The binder covers a lysine-rich face of the BRCT domain of Drosophila melanogaster replication factor C subunit 1, where a long loop lies alongside helices bearing both charged and hydrophobic side chains.

The target sequence is: GSPDCLSGLTFVVTGVLESMEREEAESVIKEYGGKVMTVVGKKLKYLVVGEEAGPKKLAVAEELNIPILSEDGLFDLIREKSGIAKQVKEE

The starting binder is an antibody Fv: VH: QVQLVQSGAEVKKPGSSVKVSCKASGYNFDDSAISWVRQAPGQGLEWIGGIELFINITNYNAKFQGRVTITVDKSTTTAYMELSSLRSEDTAVYFCARTDPDSDKQAMDVWGQGTTVTVSS VL: DIQMTQSPSSLSASVGDRVTITCKASQSISDNLAWYQQKPGKAPKFLIYAASSLESGVPDRFSGSGSGTDFTLTISSLQPEDFATYFCQQYYDDPATFGQGTKLEIK

Predicted complex (target, then binder):
Amino acid sequence: GSPDCLSGLTFVVTGVLESMEREEAESVIKEYGGKVMTVVGKKLKYLVVGEEAGPKKLAVAEELNIPILSEDGLFDLIREKSGIAKQVKEE
Amino acid sequence: QVQLVQSGAEVKKPGSSVKVSCKASGYNFDDSAISWVRQAPGQGLEWIGGIELFINITNYNAKFQGRVTITVDKSTTTAYMELSSLRSEDTAVYFCARTDPDSDKQAMDVWGQGTTVTVSS
Amino acid sequence: DIQMTQSPSSLSASVGDRVTITCKASQSISDNLAWYQQKPGKAPKFLIYAASSLESGVPDRFSGSGSGTDFTLTISSLQPEDFATYFCQQYYDDPATFGQGTKLEIK
């Protein structure tokens, strides 16, 4: 379901996002069942990146081939994962 | 079974250097991070820096930048912290501690026993 | 750097008492707070992570709460072995920073 659509996924948020504070984005992730981490480890699922993102976090994510999402990418992911058996169309 | 064992106490003169070792056992050393934390007599805890071992990236508290070097010998699963240009204010107990970056905990869950460094003339 | 301010700096209590220690962050750290117990001459012992999650093997008389800037550690029924200094630590941003500690003395 929609409220748990990020269940089992882990995220780190870094940098200044376009429309919300880091803490707000972290709250959105948690609201949809995702887990927020503060360190980029080998098993991290996504790094959410805004302006002036931490260079260390970017370097680690790049080295580990961890997918990087923009703010818009995060919301696209939520929309995609909230789909029911019937395929969700683009919005 | 997870264990961090540190080298013994040191007495040093001002202007010298000290190198403290931290031997890890009982877990996958290469997939973890090691932090160094110190505690001056009667004072709180202060993070010095750390190293993420799986990618060999170090990070230092700006307060210590330029005086501290953290290194690792993966063959002996041992981390080292070297502090140079010692002053009397560097007298403290120095701890190593483990963090698992992939764990929900993301805090320092295992600590070494501490190494007392005394800087005196 | 995120400053962590603990209070009180020390307190005395009797076995069986309920005690509460507070920790305040200079900016929001969400729930990225750990609590440690340190006995004289020993390394800190990890008690709580994520503000309220107990580490395995920690007695259930220990509990933590809070989010944002204000956090508490509660010991519901104080035992003689709880004599120690307690530290909070934020792990939201580098450098990791600790509260100054609260010394708990058992009467």

All structures and outcomes here come from a model's predictions, with nothing measured in a laboratory. Numbering is sequential along each chain. Binder residues carry the label VH or VL, and unlabelled residues belong to the target.

## VH position 104

VH D104S, in CDR-H3, brings a large predicted loss against the starting design. The aspartate rests against Lys35 and forms a salt bridge with it, whereas with serine the model cannot place the binder reliably. Negative charge may matter near this lysine, and the aspartate stays.

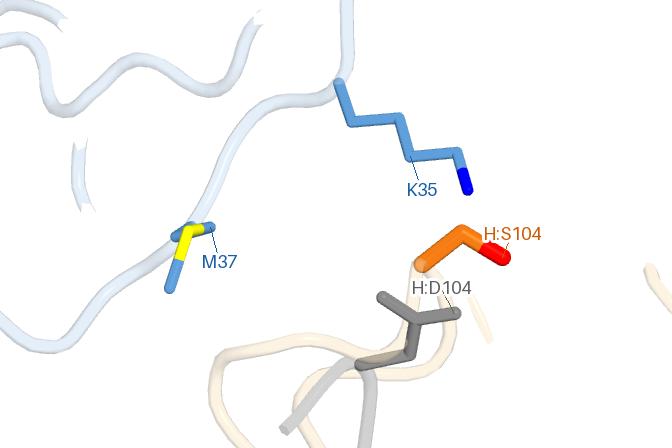
VH D104S is shown with the old side chain in gray, the new one in orange, and target Lys35 and Met37 in blue. Each close-up shows one of several predicted models, with close polar atoms joined by dashes; the text goes by what most predictions agree on, which may be fewer bonds.

## VL position 91

VL Y91H leaves predicted affinity about the same and is not kept. Histidine adds a side-chain hydrogen bond to Thr38, but either residue already reaches that threonine through its backbone. An extra hydrogen bond often only replaces one made with water.

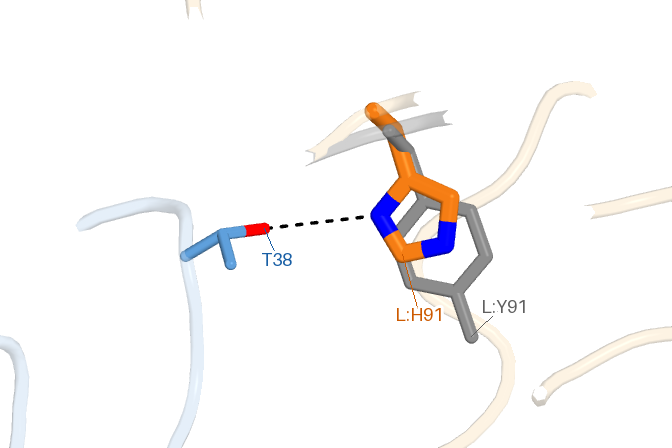
VL Y91H is shown beside Thr38.

## VL position 92

With VL Y92R, predicted affinity is higher. The CDR-L3 tyrosine hydrogen-bonds to Arg22 and Glu26. Arginine preserves the backbone bond to Arg22 and forms a salt bridge with Glu26, an attraction that seems to outweigh having Arg22's positive charge nearby. This becomes the working design.

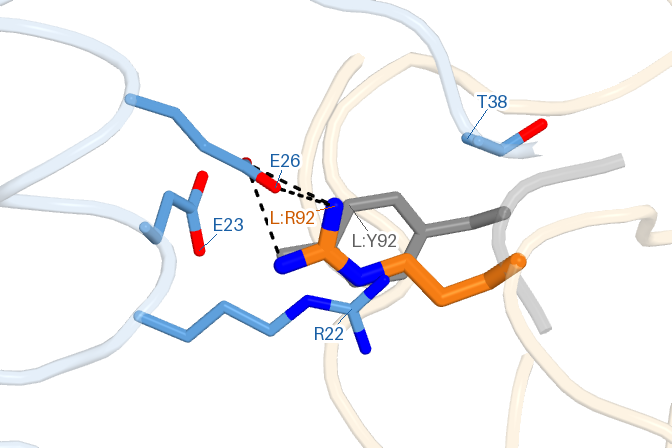
VL Y92R is shown with Arg22, Glu23, Glu26 and Thr38.

## VH positions 54 and 55

VH F54Y and VH I55V together give a predicted gain, and both are carried forward. In CDR-H2, tyrosine retains the ring's packing against Gly41, Lys42 and Leu64 while adding a hydrogen bond to the Val40 backbone. Valine covers Val60, Glu63 and Leu64, as isoleucine does. The new bond is a plausible cause, though neither replacement is tested alone.

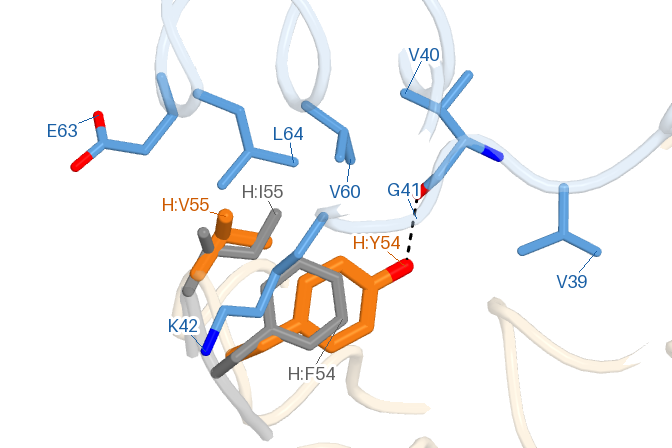
VH F54Y and VH I55V are shown with Val40, Gly41, Lys42, Val60, Glu63 and Leu64.

## VH position 31

VH D31Q makes little predicted difference, so the working design stands. A CDR-H1 salt bridge to Lys42 gives way to a hydrogen bond and packing with the same lysine, suggesting that a neutral polar partner serves about as well.

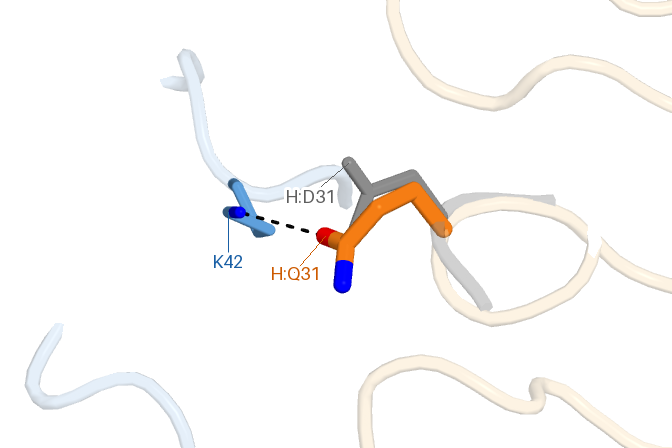
VH D31Q is shown beside Lys42.

## VH positions 55 and 102

The design with VH V55R and VH D102I is far less likely to bind, by the model, and is dropped. Beforehand, the valine lies against Val60, Glu63 and Leu64, and the aspartate hydrogen-bonds to the Lys43 backbone. Afterwards, no dependable binding arrangement emerges. A long, charged arginine may fit poorly on that largely hydrophobic patch, but either replacement could be responsible.

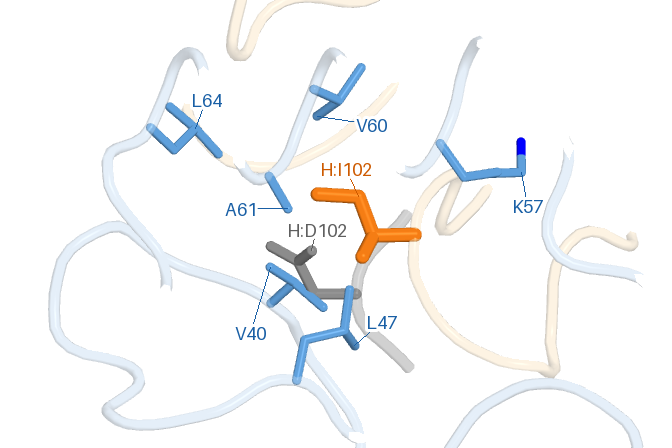
VH D102I is shown with Val40, Leu47, Lys57, Val60, Ala61 and Leu64, with the old binder overlaid on the new pose.

## VH positions 33 and 104

Predicted affinity is higher with VH A33V and VH D104E, and both enter the working design. Valine grazes Val39, where alanine has no stable contact, while glutamate only brushes Lys35 in place of the earlier salt bridge. VH Pro101 gains packing on Val39, and VH Asp102 loses contacts with Gly41 and Lys42. These shifts do not clearly explain the gain, but they suggest that the Lys35 salt bridge is dispensable when the negative charge remains.

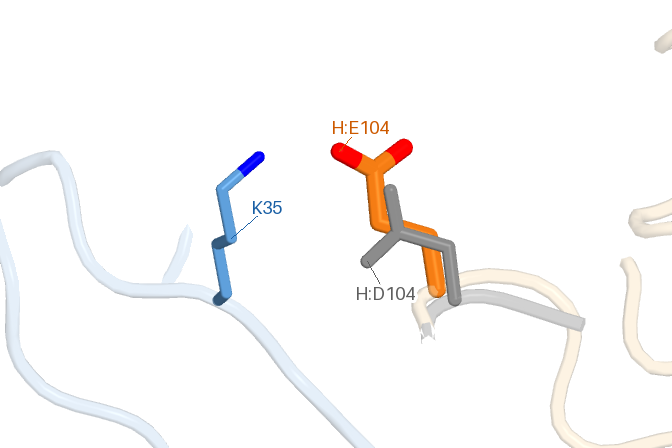
VH D104E is shown beside Lys35.

## VH position 54 and VL position 92

Restoring the starting residues with VH Y54F and VL R92Y produces a predicted loss. Phenylalanine cannot hydrogen-bond to the Val40 backbone, and tyrosine offers Glu26 a hydrogen bond instead of a salt bridge. This agrees with the earlier gains without separating their shares, and the working design is unchanged.

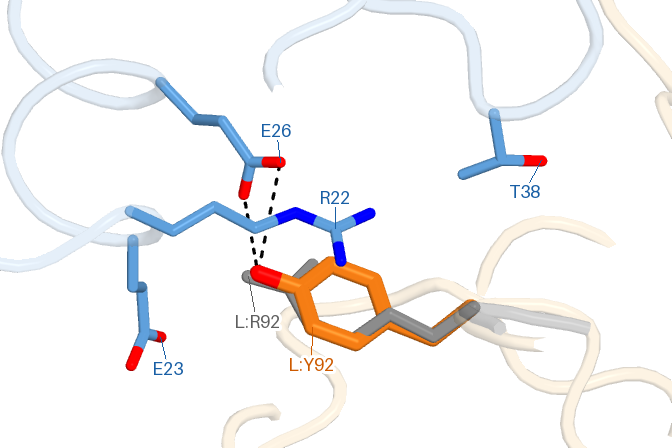
VL R92Y is shown with Arg22, Glu23, Glu26 and Thr38.

## VH positions 99 and 102

With VH T99I and VH D102L, predicted affinity holds roughly level, and neither is adopted. Isoleucine, like threonine, only skims Val39. Leucine still lies against Lys43 but gives up the aspartate's bond to its backbone, and VL Tyr91 loses its backbone bond to Thr38. In this pairing, those bonds appear expendable.

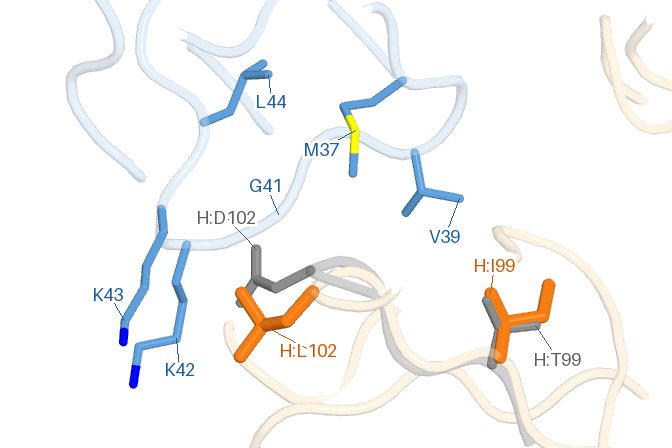
VH T99I and VH D102L are shown with Met37, Val39, Gly41, Lys42, Lys43 and Leu44.

## VH position 52 and VL position 94

Combining VH E52N with VL D94I lowers predicted affinity, and the pair is set aside. The original acids form salt bridges with Lys56, which neither newcomer can do. Isoleucine finds no lasting contact, while asparagine bonds to the Val40 backbone and VH Tyr54 loses its own bond there. VH Val55 also slips off Glu63 and Leu64. Lost charge, a rearranged CDR-H2, or both could account for the result.

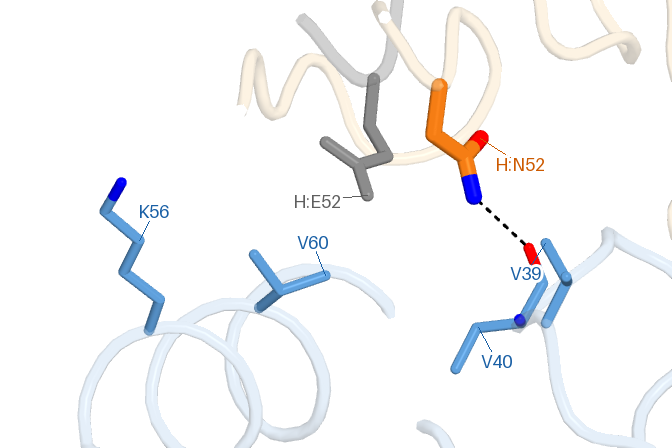
VH E52N is shown with Val39, Val40, Lys56 and Val60.

## VL positions 32 and 93

VL N32H and VL D93W cause a large predicted loss and are discarded. Histidine keeps the asparagine's packing on Thr38 and adds a hydrogen bond to Glu26. Tryptophan leans on Arg22 but forfeits the aspartate's salt bridges with Arg22 and Lys57. Removing an acid from between basic residues is the likelier cause, although histidine may contribute.

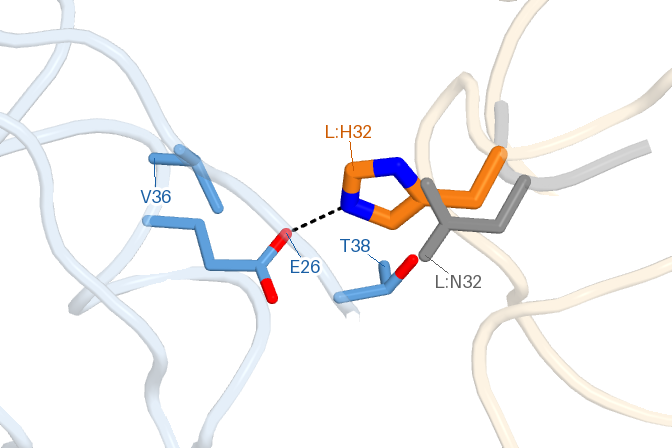
VL N32H is shown with Glu26, Val36 and Thr38.

## VL positions 92 and 94

For VL R92E with VL D94E, predicted affinity is lower, so neither is retained. VL Glu94 maintains the salt bridge to Lys56. VL Glu92 pairs with Arg22, but it puts negative charge beside Glu26 and lacks the arginine's backbone bonds to Arg22 and Lys57. Glu26 may be the more useful charge partner, though the longer acid at VL 94 could also carry a cost.

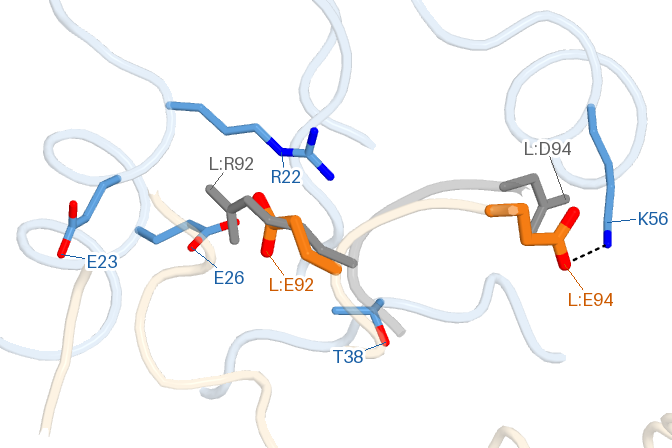
VL R92E and VL D94E are shown with Arg22, Glu23, Glu26, Thr38 and Lys56.

## VH positions 52 and 103

VH E52N paired with VH S103T makes the antibody much less likely to bind, by the model, and the working design stays. Threonine, like serine, hardly reaches Met37. Asparagine again gives up the Lys56 salt bridge and bonds to the Val40 backbone, while VH Tyr54 loses its bond and packing there. The recurrence suggests that asparagine competes with the tyrosine, although it is never tested alone.

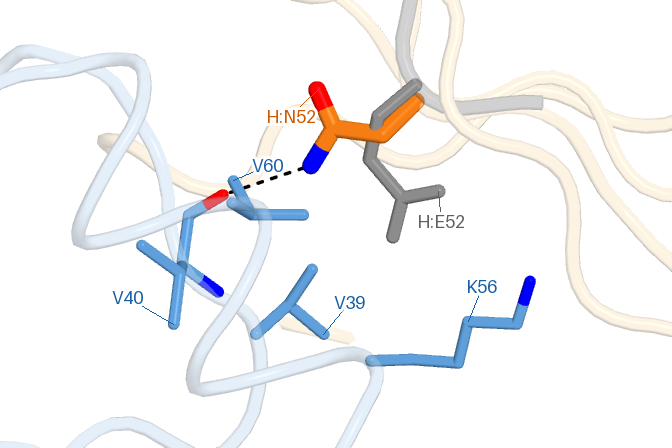
VH E52N is shown among Val39, Val40, Lys56 and Val60.

## VH position 52 and VL position 53

VH E52Y and VL S53T yield no clear predicted change and are not carried forward. VL 53 has no steady hold on the target with either side chain. Tyrosine settles against Val60, and Lys56 loses its salt bridges to VH Glu52 and VL Asp94 while gaining a bond to the VH Thr58 backbone. Those bridges thus seem replaceable, which points further to disturbance of VH Tyr54 as the trouble with asparagine.

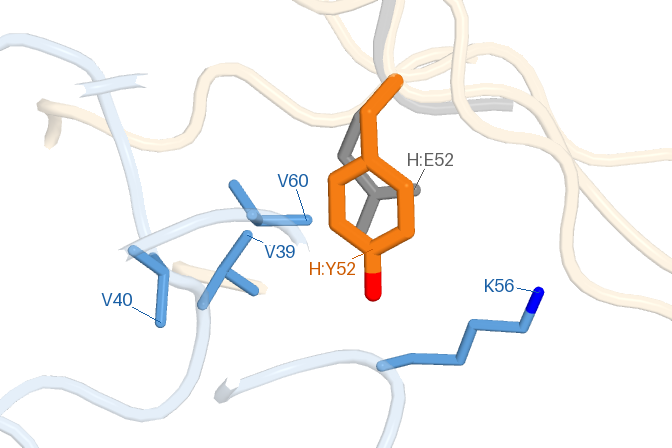
VH E52Y is shown with Val39, Val40, Lys56 and Val60.

## VH position 102

VH D102W gives a predicted loss and is left out. Like leucine earlier, tryptophan contacts Lys43 without the aspartate's bond to its backbone, and the bond from VL Tyr91 to Thr38 disappears. Here VH Pro101 also comes away from Gly41, so the bulky ring may be displacing CDR-H3.

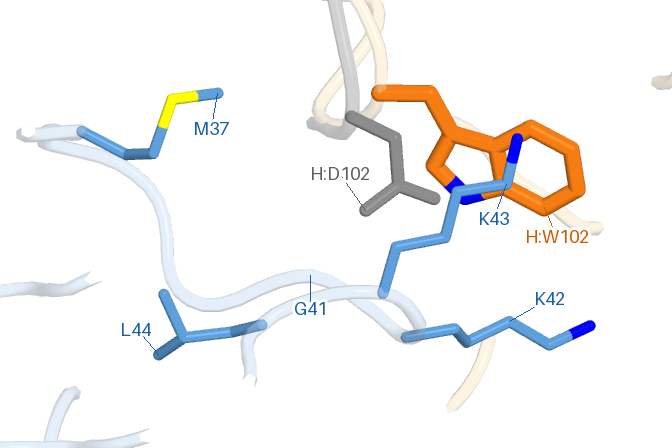
VH D102W is shown with Met37, Gly41, Lys42, Lys43 and Leu44.

## What the target favors

The best design overall carries VH A33V, F54Y, I55V and D104E together with VL Y92R. Its predicted affinity is far higher than that of the start, and its interface is modelled with confidence.

Its sequence is: VH: QVQLVQSGAEVKKPGSSVKVSCKASGYNFDDSVISWVRQAPGQGLEWIGGIELYVNITNYNAKFQGRVTITVDKSTTTAYMELSSLRSEDTAVYFCARTDPDSEKQAMDVWGQGTTVTVSS VL: DIQMTQSPSSLSASVGDRVTITCKASQSISDNLAWYQQKPGKAPKFLIYAASSLESGVPDRFSGSGSGTDFTLTISSLQPEDFATYFCQQYRDDPATFGQGTKLEIK

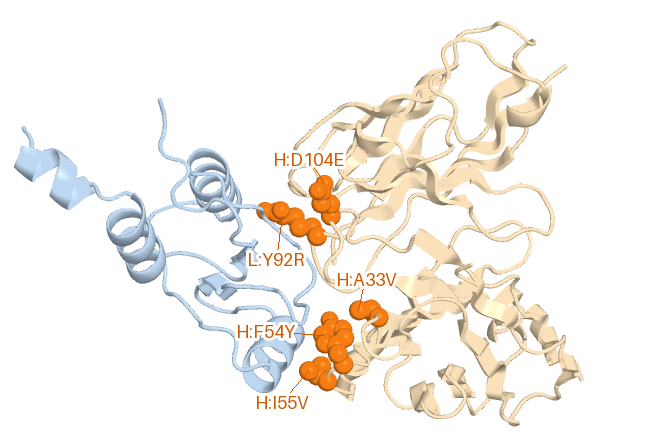
The final complex is shown with the target in pale blue, the binder in pale orange, and side chains that differ from the start as orange spheres.

In CDR-L3, the predictions favor matched charges: arginine at VL 92 facing Glu26, and probably aspartate at VL 93 facing Arg22 and Lys57. In CDR-H2, they favor tyrosine at VH 54, reaching the Val40 backbone, together with a compact hydrophobic residue at VH 55 against Val60 and Leu64. VH Pro101 and VH Gln106 hold the target's loop, though neither is varied. An acid is preferred at VH 104, near Lys35, whereas VH 31 accepts glutamine and VL 91 accepts histidine.

The predictions argue against serine at VH 104 and tryptophan at VH 102. On the weaker evidence of paired replacements, they also discourage asparagine at VH 52, arginine at VH 55, isoleucine at VH 102, glutamate at VL 92 and tryptophan at VL 93. Although this surface is rich in lysine, the modelled preference is for charge suited to each local neighbor, which can mean a positive side chain.